# Mutating a nanobody against the toxin Doc

Target, the toxin Doc from Bacillota: MKRLTRHQVLRLHTMLINETGGCYGLRDEGLLDSALNAPFQSFDGEDLYQTVPAKAARLGFSLINNHAFIDGNKRIGILVMLTFLEMNGFTPDCTDDELIQLGLQLAAGQMDDRQLLDWIIDHV

Starting nanobody: QVQLQESGGGLVQPGGSLRLSCAASGSTISNYIMGWYRQDPGKGRELVALIDSRGESLYAGSVKGRFTISRDNAKNTVYLEMSSLKPEDTAVYYCNAIRFSKDLRFRKFWGQGTQVTVSS

Predicted complex (target, then binder):
């Protein structure tokens, strides 16, 4: 399974701020590490998130909600999640409006990681 | 709205080189993150490389050091220089354009793809 490294996520964040504006910078390295590692945690020898879509949902949710970056946490969470899916052979098929609504729902705290997983499954 | 057309694919021997081009029309790519993905039959698309409007780039680990992404905004075109090609690089290569805004508007466009085959 392909994973984004911390370095790659930092480069993606830089790209995102370059294109959209806002403030560069990582506010809390530990919160970033927590978000990046959460999808790959195990309990009693069993992965908590067993599929690529499940890992992607946790990754996106944790990046958005951990708030590790000074700016662009919602934007980077969505971008990293979609990139992770595509790196592992899953290409979301949805309209522009569906992606916009996903972003707004995540931004408003209206989706948990299980609901995000359902969205991913319905669109890959 | 962006329309993307790839070219430059073909059959090449292992160790060989190819240059892929992605010509954009309908809009300038100057405000887009541009990229290359590749796809094996029956699978989703896998990231190969990304490049932003300022030239910041990112590569998949499997191609780093062998592939170079570049852009020429004046020609509205993105390139993928591929060297030291291996049989596992065989795929349809797709050009991609991504735009984000601060208000979370996300746009993604795909080209039609160009076949790269690495075989003796």
């Amino acid at each position: 399974m392909k994973r984004l490294t911390r370095h790659q996520v930092l480069r993606l964040h830089t790209m995102l701020i370059n294109e959209t504006g806002g403030c560069y910078g990582l506010r809390d390295e530990g919160l970033l590490d927590s978000a990046l590692n959460a999808p790959f945690q195990s309990f009693d020898g069993e992965d908590l998130y067993q599929t690529v879509p499940a890992k992607a949902a946790r990754l996106g949710f944790s990046l958005i909600n951990n708030h590790a970056f000074i700016d662009g946490n919602k934007r980077i969470g969505i971008l990293v999640m979609l990139t992770f899916l595509e790196m592992n052979g899953f290409t979301p098929d949805c309209t522009d409006d569906e992606l916009i609504q996903l972003g707004l729902q995540l931004a408003a705290g209206q989706m948990d990681d299980r609901q995000l997983l359902d969205w991913i499954i319905d669109h890959v | 709205q962006v329309q993307l057309q790839e070219s430059g694919g073909g059959l090449v021997q292992p160790g060989g080189s190819l240059r892929l081009s992605c010509a954009a029309s309908g809009s300038t790519i100057s405000n887009y993150i541009m990229g290359w993905y590749r796809q094996d039959p029956g699978k989703g698309r896998e990231l190969v490389a990304l490049i932003d409007s300022r030239g910041e780039s990112l590569y998949a680990g499997s191609v780093k050091g062998r592939f170079t992404i570049s852009r020429d905004n004046a020609k509205n075109t993105v390139y993928l220089e591929m060297s030291s090609l291996k049989p596992e690089d065989t795929a349809v290569y797709y050009c991609n354009a991504i735009r984000f805004s601060k208000d979370l508007r996300f746009r993604k466009f795909w080209g039609q793809g160009t076949q790269v085959t690495v075989s003796s």

The site was mostly helical. On the target, Q8 to E19 lay mainly against CDR2, E86 and M87 met the nanobody framework, and a largely hydrophobic surface including I78, L79, L99 and I100 faced CDR3. Residues were numbered sequentially along each chain, without an antibody scheme.

All structures and binding outcomes here were computed, and none was measured. Each candidate was built from and compared with the incumbent, the best design up to that point.

## 1. N31R, F106M

With N31R and F106M, the binder was predicted to bind about as strongly as the starting design. In CDR3, methionine covered target L82 and L99 as phenylalanine had, suggesting that the ring was dispensable. Binder position 31 only grazed target E19 in either form. The starting design remained the incumbent.

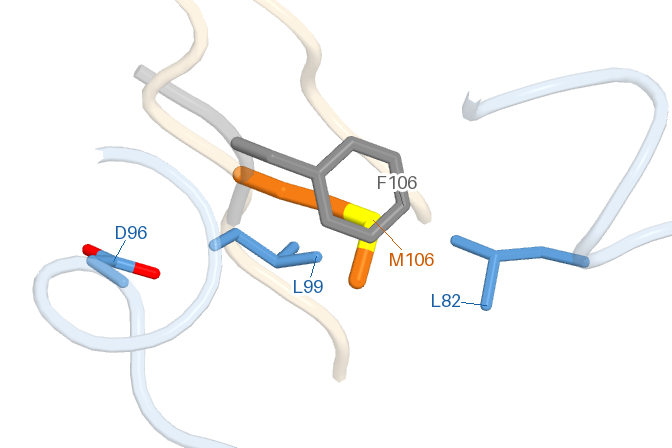
F106M near target L82, D96 and L99, with the old side chain gray, the new one orange and target residues blue. In every panel, a dashed line is a polar contact in that particular model; the text counts only contacts that most of the models share.

## 2. Y32F, L104P

The Y32F, L104P candidate was expected to show weaker binding than the incumbent. Binder L104 had rested against target K74, R75 and G103, whereas proline reached only G103. F32 lost the tyrosine's faint contact with target E19. Reduced CDR3 packing was a plausible cause, though the mutations were not separated. Neither was kept.

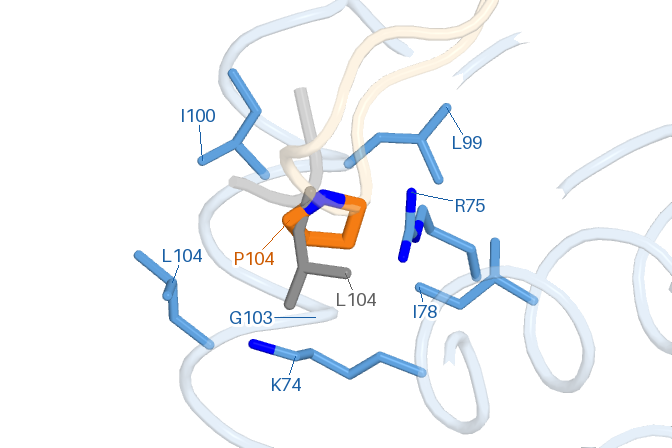
L104P with target K74, R75 and G103 among its neighbours.

## 3. D52Y, F100L, R105M

Introduced D52Y, F100L and R105M; the modelled binder now bound far less readily. Previously, D52 had hydrogen-bonded to target N18, F100 had lain against target R75, I78 and L79, and R105 against target I100. The candidate could not be placed reliably on Doc, so there were no new contacts to explain the drop. It was discarded.

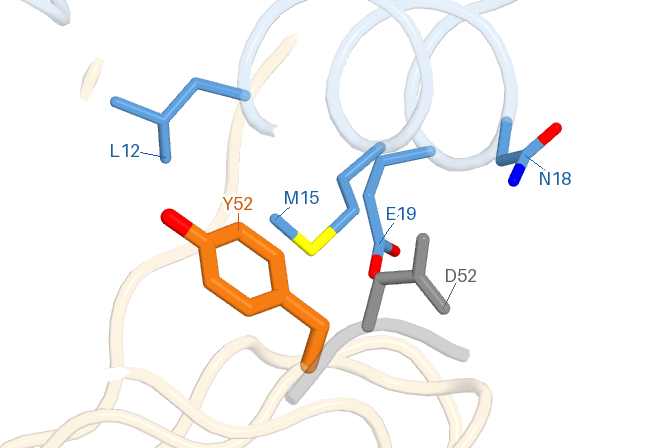
D52Y with target L12, M15, N18 and E19.

## 4. S101P, F109K

The S101P, F109K candidate's predicted affinity increased. F109 had made no lasting contact, but K109 formed a salt bridge with target D96. P101, like serine, only brushed target T20 and R75, though it may have stiffened CDR3. Nearby, the F100 backbone gained a hydrogen bond to target T20. Either mutation could have contributed, and both were carried forward.

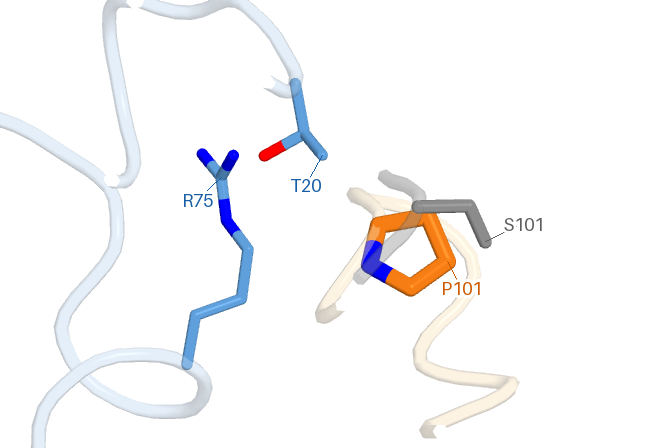
S101P beside target T20 and R75.

## 5. F106I, K108R

Once given F106I and K108R, the binder was predicted to bind more strongly. In the incumbent, F106 had contacted target R75, I78, L99 and G103; the smaller isoleucine retained the aliphatic I78 and L99. R108 preserved the salt bridge to target E86 while its packing moved from target L82 to L99. Framework L47 also gained a backbone hydrogen bond with target E86. The pair may have seated the nanobody better, and this candidate became the incumbent.

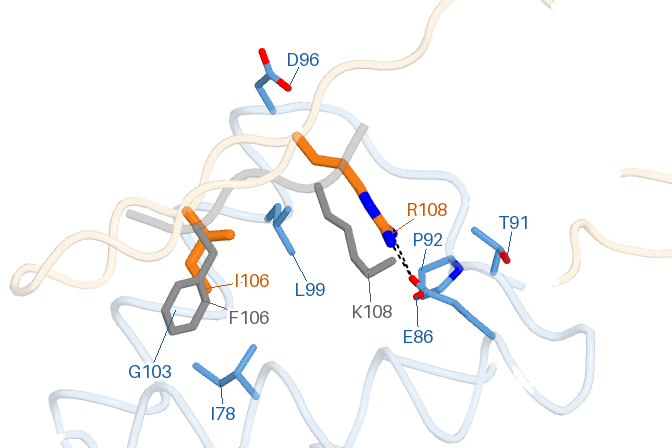
F106I and K108R among target residues including I78, E86 and L99.

## 6. N31G, F100I, R105N

The N31G, F100I, R105N candidate was expected to bind on par with the incumbent. G31 gained a backbone hydrogen bond to target E19. Isoleucine at binder position 100 kept target L16, R75 and L79 but lost I78 and L82. N105 gave up most of the arginine's packing against target I100 and L104. Gains and losses may have cancelled, and the incumbent stood.

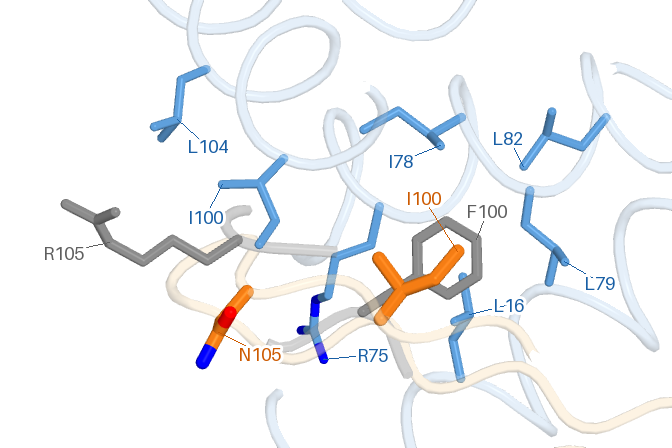
F100I and R105N near target L16, R75, L79 and I100.

## 7. L58W, K102Y

Made L58W and K102Y; the binder now bound far less readily in the prediction. L58 had fitted against target Q8 and L12. Tryptophan also reached target L4, R11, T83 and M87, but the nanobody shifted on Doc, perhaps to accommodate its bulk. Y102 stayed as marginal as lysine beside target T20 and R75. Both mutations were dropped.

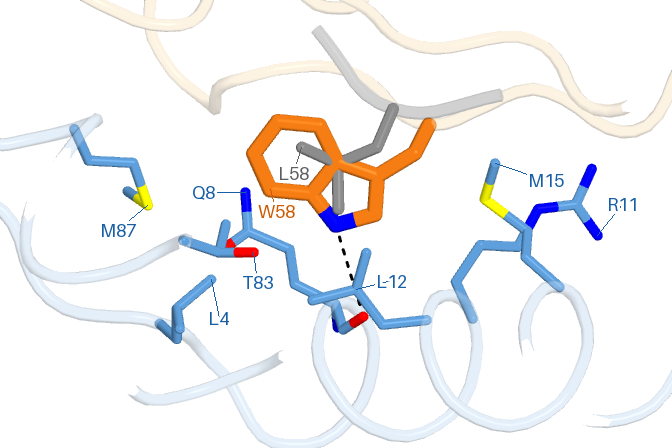
L58W amid target L4, Q8, R11, L12, T83 and M87.

## 8. L104V, R108Y

The computed affinity of the L104V, R108Y candidate decreased. Valine lost the leucine's contact with target R75 and picked up target I78 and L104. Y108 lay against target L79, L82 and E86 but could not replace the arginine's salt bridge. The binder moved, and its Y37 lost a hydrogen bond to target E86. Poorer pairing with that acid was one possible cause. The incumbent was retained.

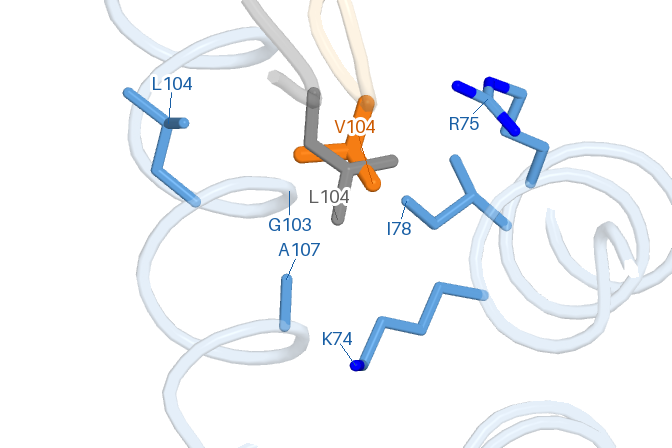
Binder L104V near target K74, I78, G103, L104 and A107.

## 9. K102R, L104G, R107Y

With K102R, L104G and R107Y, the binder was predicted to bind more strongly. K102 had scarcely reached Doc, whereas R102 formed a salt bridge with target D71 and a hydrogen bond to the target G21 backbone, despite the nearby positive charge of target R75. Y107 settled against target I100, which arginine had only skimmed. G104 surrendered the leucine's packing, a loss that was apparently harmless or outweighed. All three entered the new incumbent.

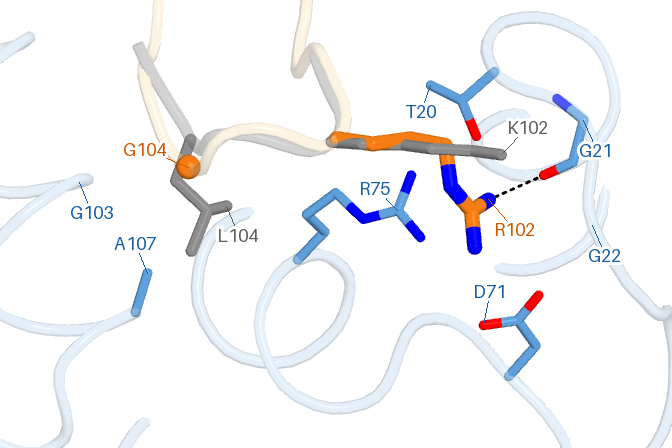
L104G and K102R with target G21, D71, R75, G103 and A107.

## 10. G104T, R108Y

The G104T, R108Y candidate was expected to show much weaker binding than the incumbent. Threonine restored packing against target K74, G103 and A107 and hydrogen-bonded to the G103 backbone. Y108 exchanged the salt bridge with target E86 for a hydrogen bond, and binder Y37 again lost that acid. The repetition cast suspicion on R108Y, although it was never tested without a mutation at position 104. Neither was adopted.

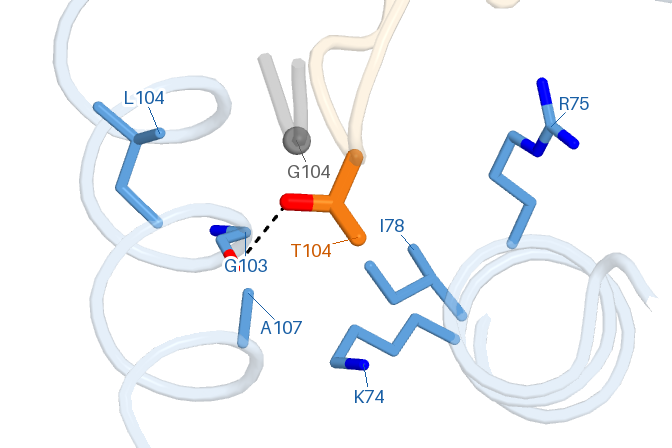
G104T near target K74, G103 and A107.

## 11. D103E, G104D, I106L

Introduced D103E, G104D and I106L; the modelled binder now bound much less readily. From formerly peripheral positions, E103 formed a salt bridge with target K74 and D104 leaned on target L104. L106 kept target I78 and L99 and traded G103 for L82. However, framework Y37 and L47 lost their hydrogen bonds to target E86, suggesting that the altered loop disturbed the framework's fit. The incumbent stayed.

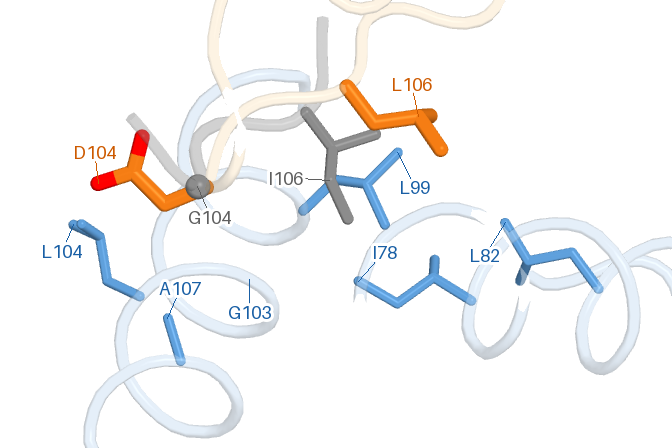
I106L and G104D with target I78, L82, L99 and L104.

## 12. N31K, S57Y

The N31K, S57Y candidate's predicted affinity was roughly maintained. K31 remained at the fringe of target E19. Binder position 57 hydrogen-bonded to target R11 through its backbone before and after, which probably explained its tolerance of a larger side chain. The mutations were not carried forward.

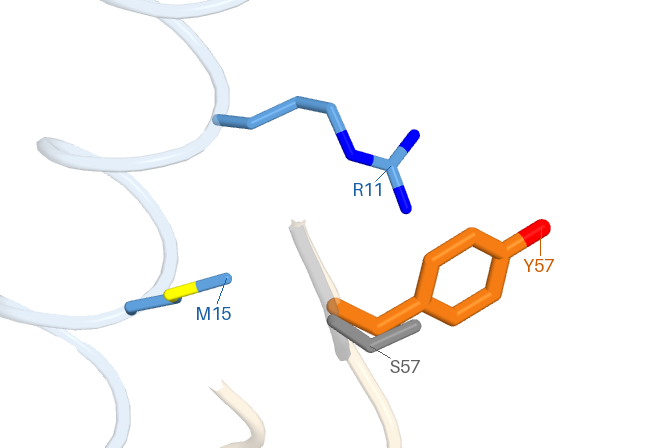
S57Y beside target R11 and M15.

## 13. R102Q, R105F

Given R102Q and R105F, the binder was predicted to bind less strongly. The shorter, neutral glutamine lost the arginine's links to target D71 and G21. F105 retained target I100 but not target L104. The missing salt bridge seemed the likelier cause, though it was not isolated. The incumbent was unchanged.

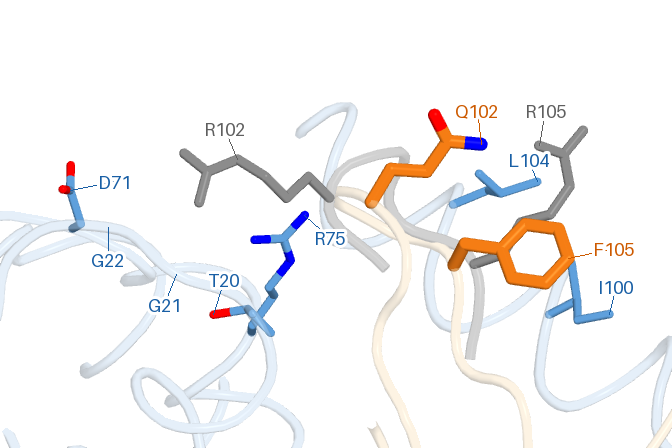
R102Q and R105F with target G21, D71, R75, I100 and L104.

## 14. L50F, S53N

The L50F, S53N candidate was expected to bind far more weakly than the incumbent. F50 pressed against target L12, M15 and T83, which leucine had only lightly touched. N53 kept the backbone hydrogen bond to target E19 but lost the one from the serine hydroxyl. Binder E46 also lost its salt bridge with target K2. Crowding, the lost polar contacts or both could have been responsible, and the candidate was set aside.

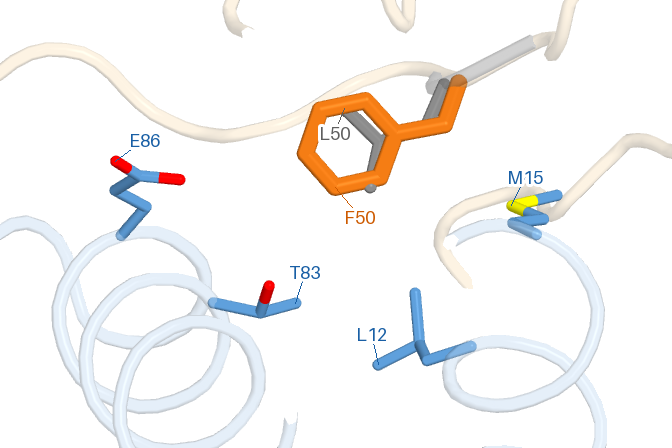
L50F near target L12, M15, T83 and E86.

## 15. D52E, Y59G, R102L

Made D52E, Y59G and R102L; the binder now bound less readily in the model. E52 preserved the aspartate's hydrogen bond to target N18 and remained near the like-charged E19. G59 lost only a faint contact with target Q8. L102, like glutamine earlier, engaged neither target D71 nor G21, again suggesting that the arginine mattered. None of the mutations was kept.

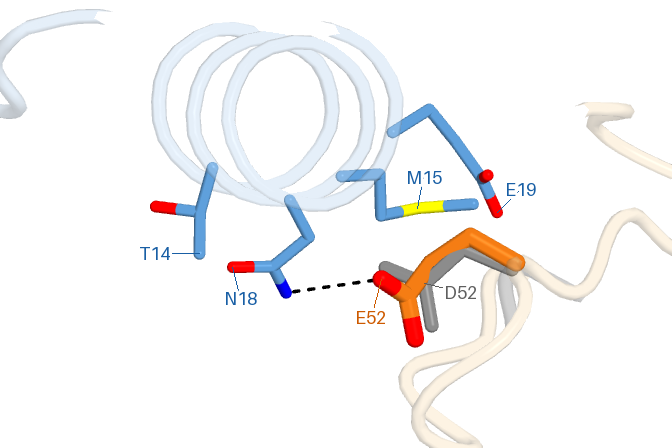
D52E with target T14, M15, N18 and E19.

## The resulting design

Candidate 9 was the best overall, with predicted binding far better than the start. It carried S101P, K102R, L104G, F106I, R107Y, K108R and F109K, all in CDR3.

Final sequence: QVQLQESGGGLVQPGGSLRLSCAASGSTISNYIMGWYRQDPGKGRELVALIDSRGESLYAGSVKGRFTISRDNAKNTVYLEMSSLKPEDTAVYYCNAIRFPRDGRIYRKWGQGTQVTVSS

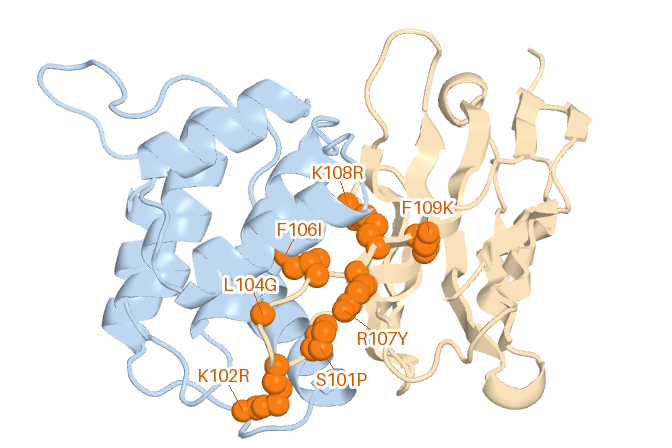
The final complex, with Doc pale blue, the nanobody pale orange and side chains that differ from the start as orange spheres.

## What Doc wanted from a binder

Mutations always came in groups, so preferences at single positions were inferences. The predictions favored positive CDR3 side chains within reach of target acids: R102 for D71, R108 for E86 and K109 for D96. They also favored hydrophobic cover, with binder F100 on target L16, I78 and L79, binder I106 on target I78 and L99, and binder Y107 on target I100.

Outside CDR3, the favored designs kept small polar residues at binder positions 52 and 53 for target N18 and E19, binder E56 paired with target R11, and framework Y37 and L47 hydrogen-bonded to target E86. Binder positions 31 and 57 tolerated the substitutions tried.

The predictions disfavored candidates with aromatic bulk at binder positions 50, 52 or 58, uncharged residues at 102 or 108, or replacements for glycine at 104. Extra local contacts did not pay when they came with a shifted binder or lost framework bonds to target E86.